User: The target is the acyl carrier protein from Micromonospora.

Target sequence: MSESSSQPEAVTVDQVAAEIVSPVLGVPSVAPDEDFFDHDATSLHLVRMAADAYQRYGVELPLPELFDEPTARGLCRLIREELGAAAGTP

Starting nanobody (VHH) sequence: QVQLQESGGGLVQPGGSLRLSCIASGRTSSIEVVGWFRQVPGKERTFVSGIDWDGGITYYVNSVKGRFTISRDRAKNTVYLQMNSLKPEDTAVYYCAADILGELDDYWGQGTQVTVSS

Here is the predicted structure of the unmutated complex.
């Protein structure tokens, strides 16, 4: 089963780093608080991370907030927040 | 292997509208996302809007939400940026850029000038 978790607390920073951040940046790993732009990320790479998050978790991230905290921890936080909002709606 | 060409810039008055186009050619099947950026002389390029090529999900910076709309026509390999309610601070050279599957570097167009002035 490669299905993404729909529970916010089941999404971890390590999972987001390994499945989204590292593949987009082309590096073997990233630390949770490592700034993407220190790895020569471009703004379009961050758009790709948001697109990958949609494919895996079904969430539409507020991209400006990712630019404000461009780290695996920041991306994980945004995913968790969107998953919590979606779960609370219906 | 991907080439991008912008068009549609020009001079408009505040409150006016412009529609930018970005035509992709070459090996376009590997495009993952396309984005619009803008640059004021002496400053770095900044992200404006982006679109996921296959899924069509759109992204905007806060300063353009509600005024700009990005869209794509996959049959024409073209991305559009409809810019409404233009303000003088929108004056810049606008570039389109594409992120390609398996490549770290982005492909860029040559830019099109947008000037919002009375």
């Amino acid at each position: 089963m490669s299905e993404s978790s729909s529970q916010p607390e089941a999404v971890t920073v390590d999972q987001v780093a390994a499945e989204i951040v590292s593949p987009v940046l082309g590096v073997p790993s990233v630390a949770p608080d490592e700034d993407f732009f220190d790895h020569d990320a471009t703004s379009l790479h961050l758009v790709r991370m948001a697109a990958d998050a949609y494919q895996r978790y079904g969430v539409e991230l507020p991209l400006p907030e990712l630019f404000d905290e461009p780290t695996a921890r920041g991306l994980c936080r945004l995913i968790r927040e969107e998953l919590g909002a979606a779960a609370g709606t219906p | 292997q991907v080439q991008l060409q912008e068009s549609g810039g020009g001079l408009v008055q505040p409150g006016g509208s412009l529609r930018l186009s970005c035509i992709a050619s070459g090996r376009t099947s590997s495009i993952e996302v396309v984005g619009w950026f803008r640059q004021v002389p002496g400053k770095e390029r900044t992200f404006v809007s982006g679109i996921d090529w296959d899924g069509g999900i759109t992204y905007y910076v806060n300063s353009v939400k509600g005024r700009f709309t990005i869209s794509r026509d996959r049959a024409k390999n073209t991305v559009y940026l409809q810019m409404n309610s233009l303000k003088p601070e929108d004056t810049a050279v606008y570039y389109c850029a594409a992120d390609i599957l398996g490549e770290l570097d982005d492909y860029w167009g040559q830019g099109t000038q947008v000037t919002v002035s009375s």

Expert: All structures and outcomes discussed here are computed by a model, and none is measured in an experiment.

User: Numbering sequentially along each chain, the first step makes two nanobody substitutions, G35T in CDR1 and L101I in CDR3. What happens?

Expert: Predicted affinity decreases, so the starting design remains the current lead. The binder's Gly35 only grazes the target's Leu44, and Leu101 is similarly marginal against the target's Arg48. The variant cannot be placed reliably on the target. Threonine may crowd a spot where glycine has no side chain, but the two effects cannot be separated.

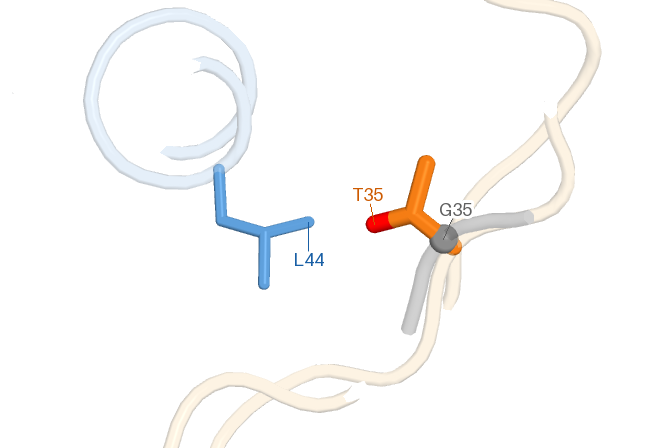
G35T beside the target's Leu44, with the old side chain in gray, the new one in orange and target residues in blue. Throughout, dashed lines are the polar contacts of just the one model drawn; the text counts only contacts that most of the models share.

User: What about V33A in CDR1 with I57M in CDR2?

Expert: Predicted binding is improved, and both substitutions enter the current lead. The binder's Val33 lies against the target's Leu44, Val47 and Arg48, while the smaller alanine keeps only Leu44. Met57 rests on the target's Tyr54 and Glu60, just as isoleucine does. The contacts alone do not explain the gain. Less bulk at 33 or a more flexible chain at 57 might ease the fit, but neither can be credited individually.

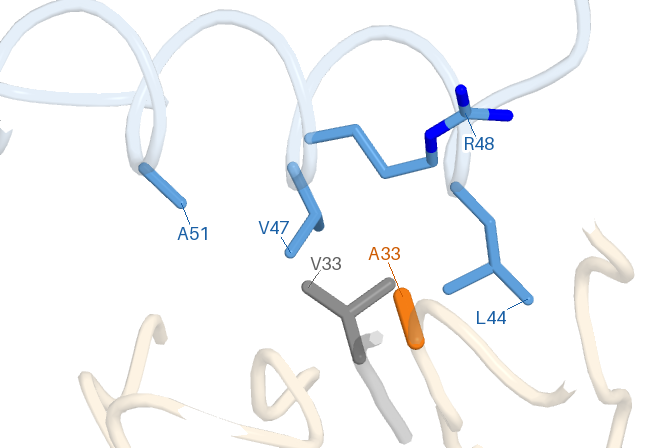
V33A with the target's Leu44, Val47, Arg48 and Ala51.

User: How do D52N in CDR2 and D106N in CDR3 fare together?

Expert: The pair is strongly disfavored by the calculation. In the current lead, Asp52 sits against the target's Ala51, while Asp106 hydrogen-bonds to the target's Thr42 and nestles against both Thr42 and Leu44. The variant has no dependable binding arrangement. Asparagine keeps roughly the shape of aspartate but removes its charge, which suggests that a carboxylate matters at one or both sites.

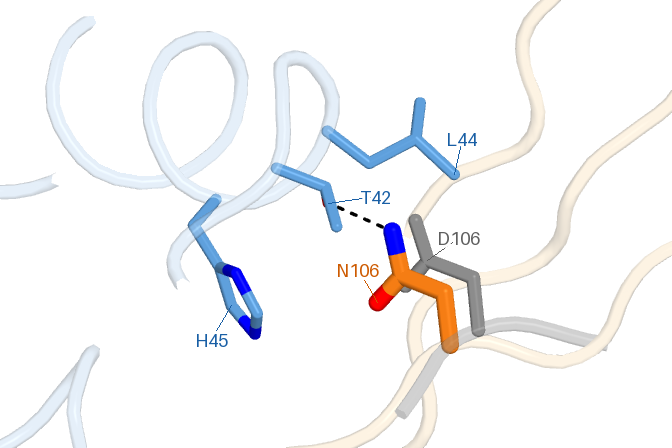
D106N with the target's Thr42, Leu44 and His45.

User: And E32D in CDR1 with D106E?

Expert: Predicted affinity decreases sharply. The binder's Glu32 lies along the target's Arg48, and Asp106 has its hydrogen bond to Thr42. Both substitutions preserve charge, but the first shortens the side chain by one carbon and the second lengthens it. The model no longer settles on a complex, so reach appears to matter in at least one place.

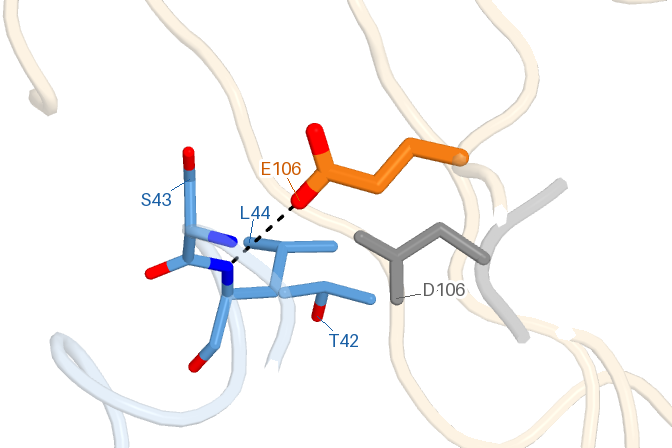
D106E with the target's Thr42, Ser43 and Leu44.

User: What do the neighboring CDR2 substitutions I51L and D52E do?

Expert: Predicted binding is reduced, and the current lead stays. The binder's Ile51 just brushes the target's Val47, and Asp52 meets the small, nonpolar Ala51 of the target. The variant's position is too uncertain to read new contacts from. A longer acid may fit poorly against the target helix, or leucine's different branching may disturb CDR2.

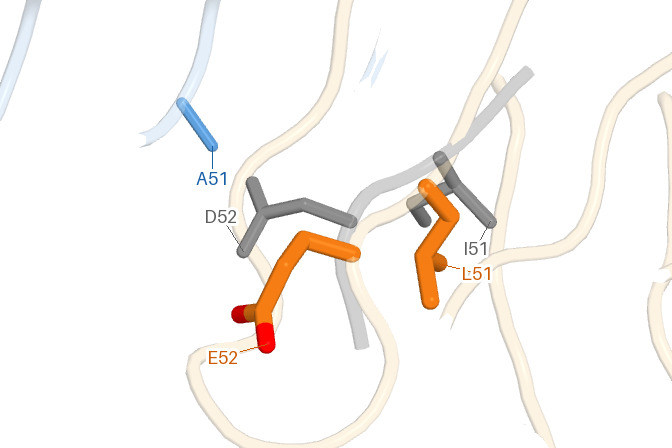
I51L and D52E near the target's Ala51.

User: Suppose A33L is combined with D106E.

Expert: That brings a large decrease in predicted affinity. The binder's Ala33 and Asp106 both touch the target's Leu44, and enlarging the two leaves no trustworthy model of the complex. D106E has now appeared in two strongly disfavored pairs, which casts suspicion on it, although leucine at 33 could also cause crowding.

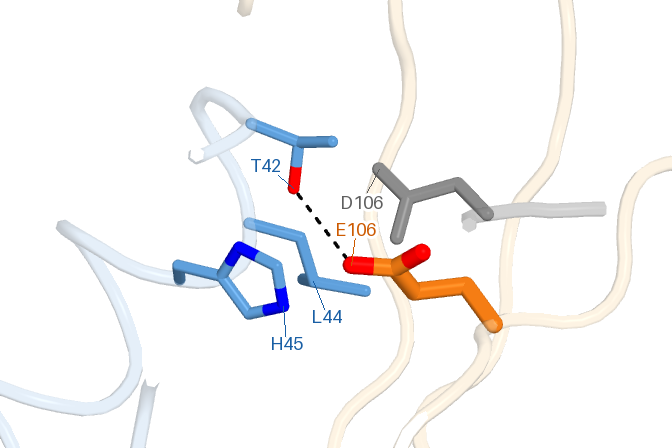
D106E with the target's Thr42, Leu44 and His45.

User: What is the effect of L104Y alone, in CDR3?

Expert: It is disfavored by the calculation. The binder's Leu104 makes only glancing contact with the target's Leu25, Thr42 and His45. With tyrosine there, the placement of the nanobody becomes uncertain. One possible reading is that a broad, rigid ring is hard to accommodate at this edge of the interface.

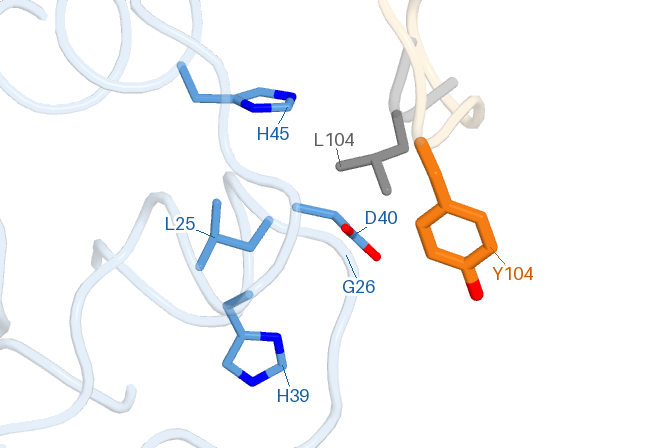
L104Y with the target's Leu25, Gly26, His39, Asp40 and His45.

User: And A98L, also in CDR3?

Expert: Predicted affinity decreases. The binder's Ala98 lightly touches the target's Leu44, and the leucine variant yields no reliable complex. Two leucines can pack well together, but only if there is room. Here the extra bulk may occupy space that Leu44 needs.

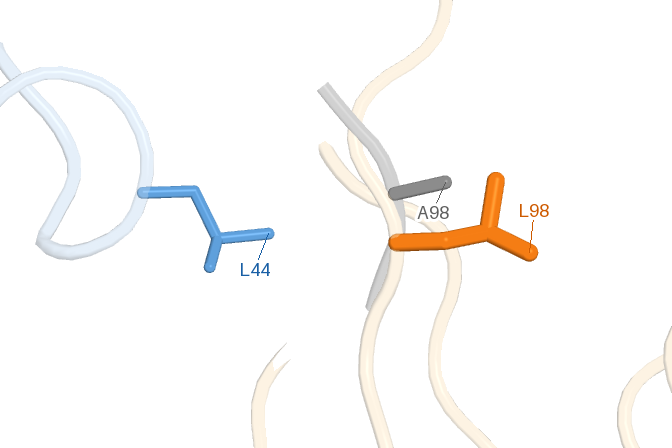
A98L beside the target's Leu44.

User: How does G35Q do?

Expert: Predicted binding is greatly reduced. The binder's Gly35 lies at the margin of the same target residue, Leu44, and with glutamine the model finds no convincing way to dock. This substitution stands alone, so the loss belongs to position 35. Together with the earlier threonine variant, it suggests that the absence of a side chain leaves room for Leu44.

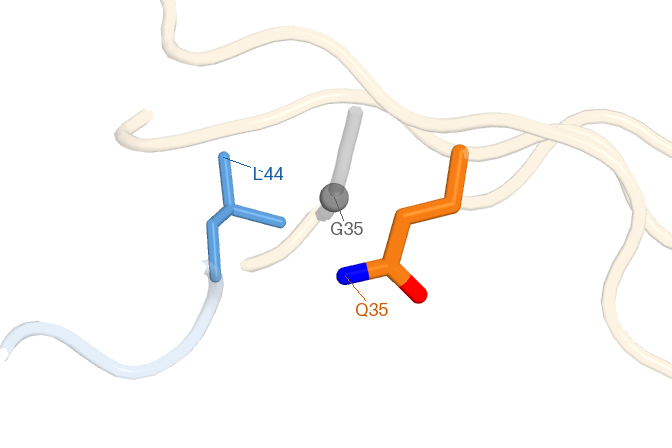
G35Q beside the target's Leu44.

User: What comes of pairing L101I with D106Y?

Expert: The calculation disfavors it by a wide margin. The binder's Leu101 has no persistent target contact in the current lead, whereas Asp106 engages Thr42 and Leu44. The variant's binding geometry is unresolved. Trading a small acid for a large aromatic at the interface seems the likelier cause, though this pair cannot establish that.

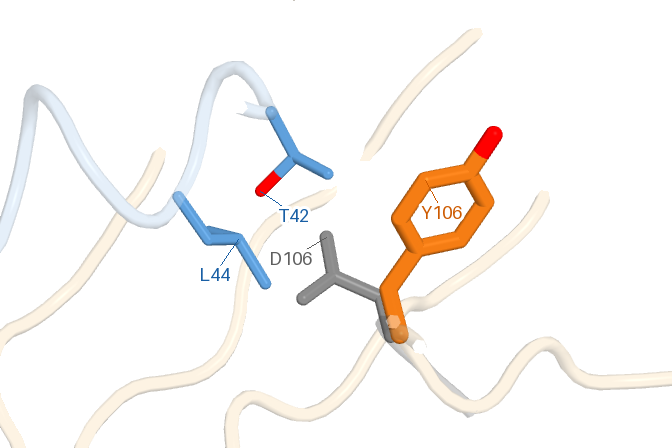
D106Y with the target's Thr42 and Leu44, the variant being overlaid on the earlier design's pose.

User: What does Y59F in CDR2 do?

Expert: Predicted affinity increases, and Phe59 joins the current lead. The binder's Tyr59 presses against the target's Val47, Ala50 and Leu63 and hydrogen-bonds to the backbone of the target's Ala51. Phenylalanine gives up that bond but keeps the packing. The patch is hydrophobic, so the bond may not repay the cost of taking the hydroxyl out of water.

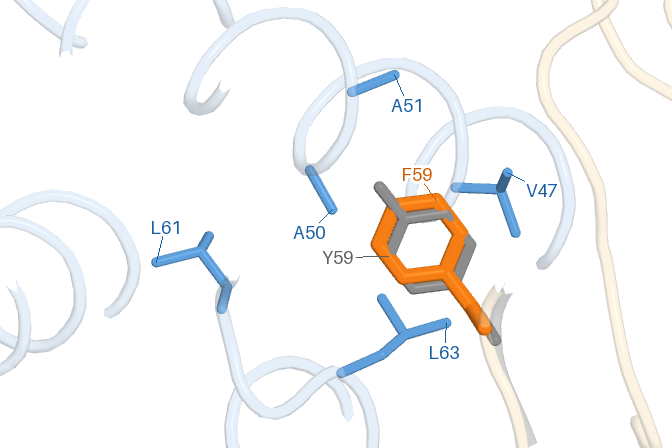
Y59F with the target's Val47, Ala50, Ala51, Leu61 and Leu63.

User: And T58A, next door?

Expert: This substitution is favored by the calculation and is carried forward. Neither threonine nor alanine at binder position 58 keeps a contact with the target, so the contacts offer no explanation. An indirect effect on the flanking Met57 and Phe59 is conceivable.

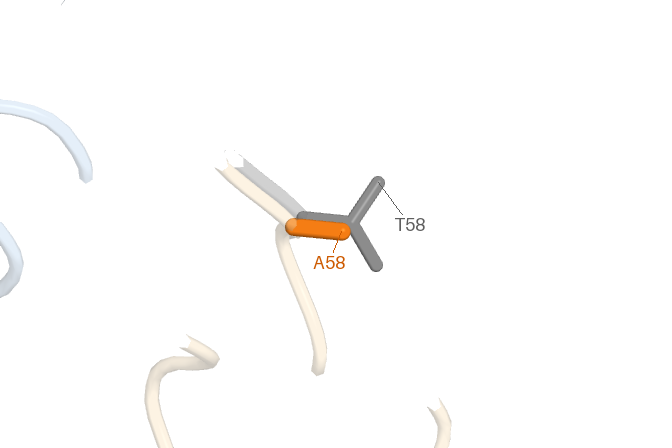
T58A, with no target residue near enough to be drawn.

User: Does I100V in CDR3 change anything?

Expert: Predicted binding is essentially unchanged, so the current lead keeps Ile100. Neither side chain engages the target consistently, and removing one methyl group from such a position appears to matter little.

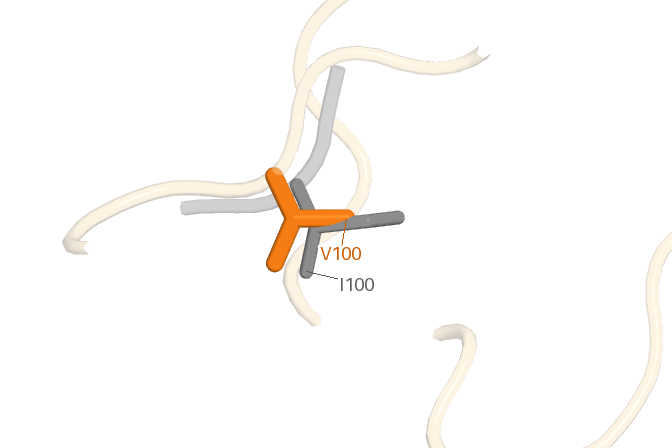
I100V, with no target residue within drawing range.

User: What happens with L104K?

Expert: Predicted binding is improved, and Lys104 becomes part of the current lead. By this stage Leu104 has no lasting target contact, while lysine skims the target's Thr42 and His45. Elsewhere, the binder's Asp106 loses its hydrogen bond to Thr42, so that bond seems dispensable. These light contacts hardly account for the gain, but a flexible, charged chain may suit this edge better than leucine or the rigid tyrosine.

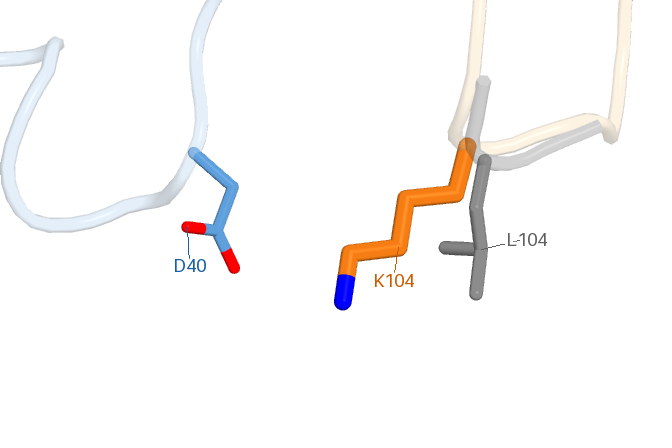
L104K with the target's Asp40.

User: How about D54S in CDR2?

Expert: Predicted affinity stays about level, and the substitution is not kept. Binder position 54 has no regular contact with the target as either aspartate or serine, so its charge seems to contribute little.

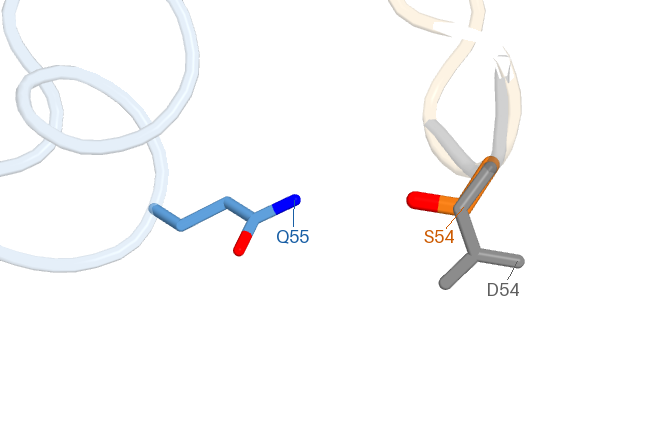
D54S with the target's Gln55.

User: What does D106Y do by itself?

Expert: Predicted affinity decreases steeply. The binder's Asp106 still rests against the target's Thr42, now without the hydrogen bond, and tyrosine leaves the model unable to position the nanobody with confidence. This isolates the substitution, showing that it is disfavored without L101I. Since variants carrying asparagine or glutamate also fare badly, albeit in pairs, the site probably needs both short reach and negative charge.

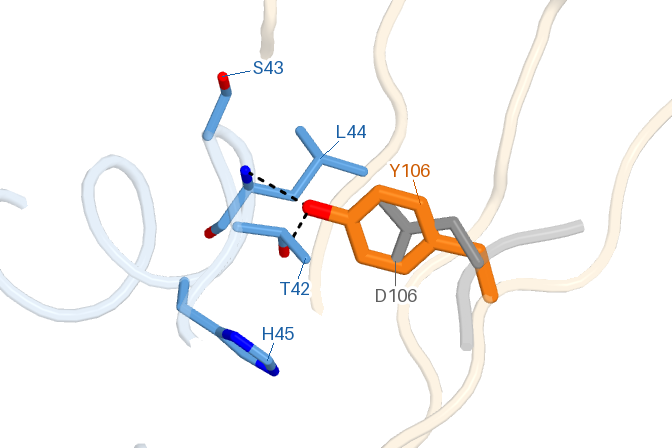
D106Y with the target's Thr42, Ser43, Leu44 and His45.

User: And D54S together with I100V?

Expert: The calculation shows no appreciable difference, and the current lead stands. The binder's Ser54 now makes faint contact with the target's Gln55, while Val100 still has no stable partner. Two substitutions that are neutral separately remain neutral together.

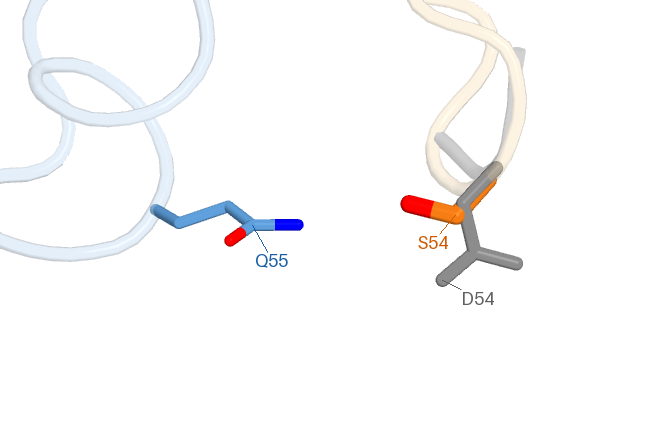
D54S with the target's Gln55.

User: Which design comes out best overall?

Expert: The one carrying V33A, I57M, T58A, Y59F and L104K. Its predicted binding is greatly improved over the start, and its interface is modelled with confidence.

Final sequence: QVQLQESGGGLVQPGGSLRLSCIASGRTSSIEAVGWFRQVPGKERTFVSGIDWDGGMAFYVNSVKGRFTISRDRAKNTVYLQMNSLKPEDTAVYYCAADILGEKDDYWGQGTQVTVSS

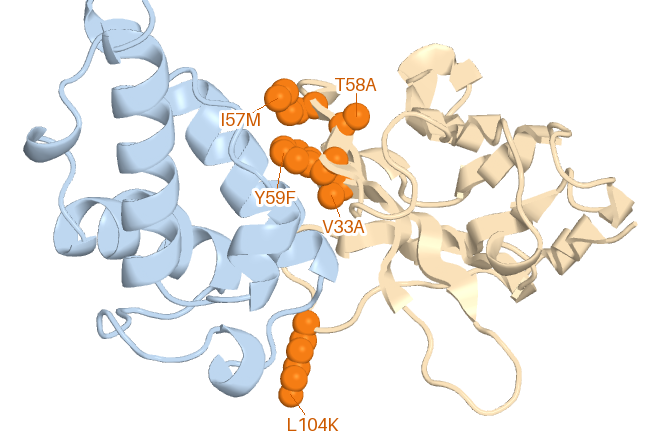
The whole final complex, with the target in pale blue, the binder in pale orange and side chains that differ from the start as orange spheres.

User: What does this target want from a binder?

Expert: The predictions favor nonpolar, largely aromatic cover for its helical surface. The binder's framework Phe37 meets the target's Ser43 and Leu44, and Phe47 covers Ser43, Val47, Leu63 and Phe67. Phe59, preferred over tyrosine, lies on the target's Val47, Ala50, Ala51 and Leu63. Alongside, Met57 reaches the target's Tyr54 and Glu60, and framework Asn62 touches Pro64.

Acidic binder residues supply much of the rest. Asp99 packs against the target's Leu44, hydrogen-bonds to His45 and forms a salt bridge with Arg48, which Glu32 and Ala33 also contact. Asp52 sits on the target's Ala51, and Asp106 on Thr42. Phe37, Phe47, Asn62 and Asp99 are never varied, so their roles rest on the modelled structure alone.

The calculation favors keeping binder positions 35 and 98 small near the target's Leu44, and probably 33 as well. It also favors lysine at 104 and alanine at 58, while 54 and 100 tolerate the modest changes tried. The substitutions to avoid are added bulk around Leu44, tyrosine at 104 or 106 and, on the weaker evidence of paired changes, altering the length or charge of the acids at 52 and 106 or shortening Glu32.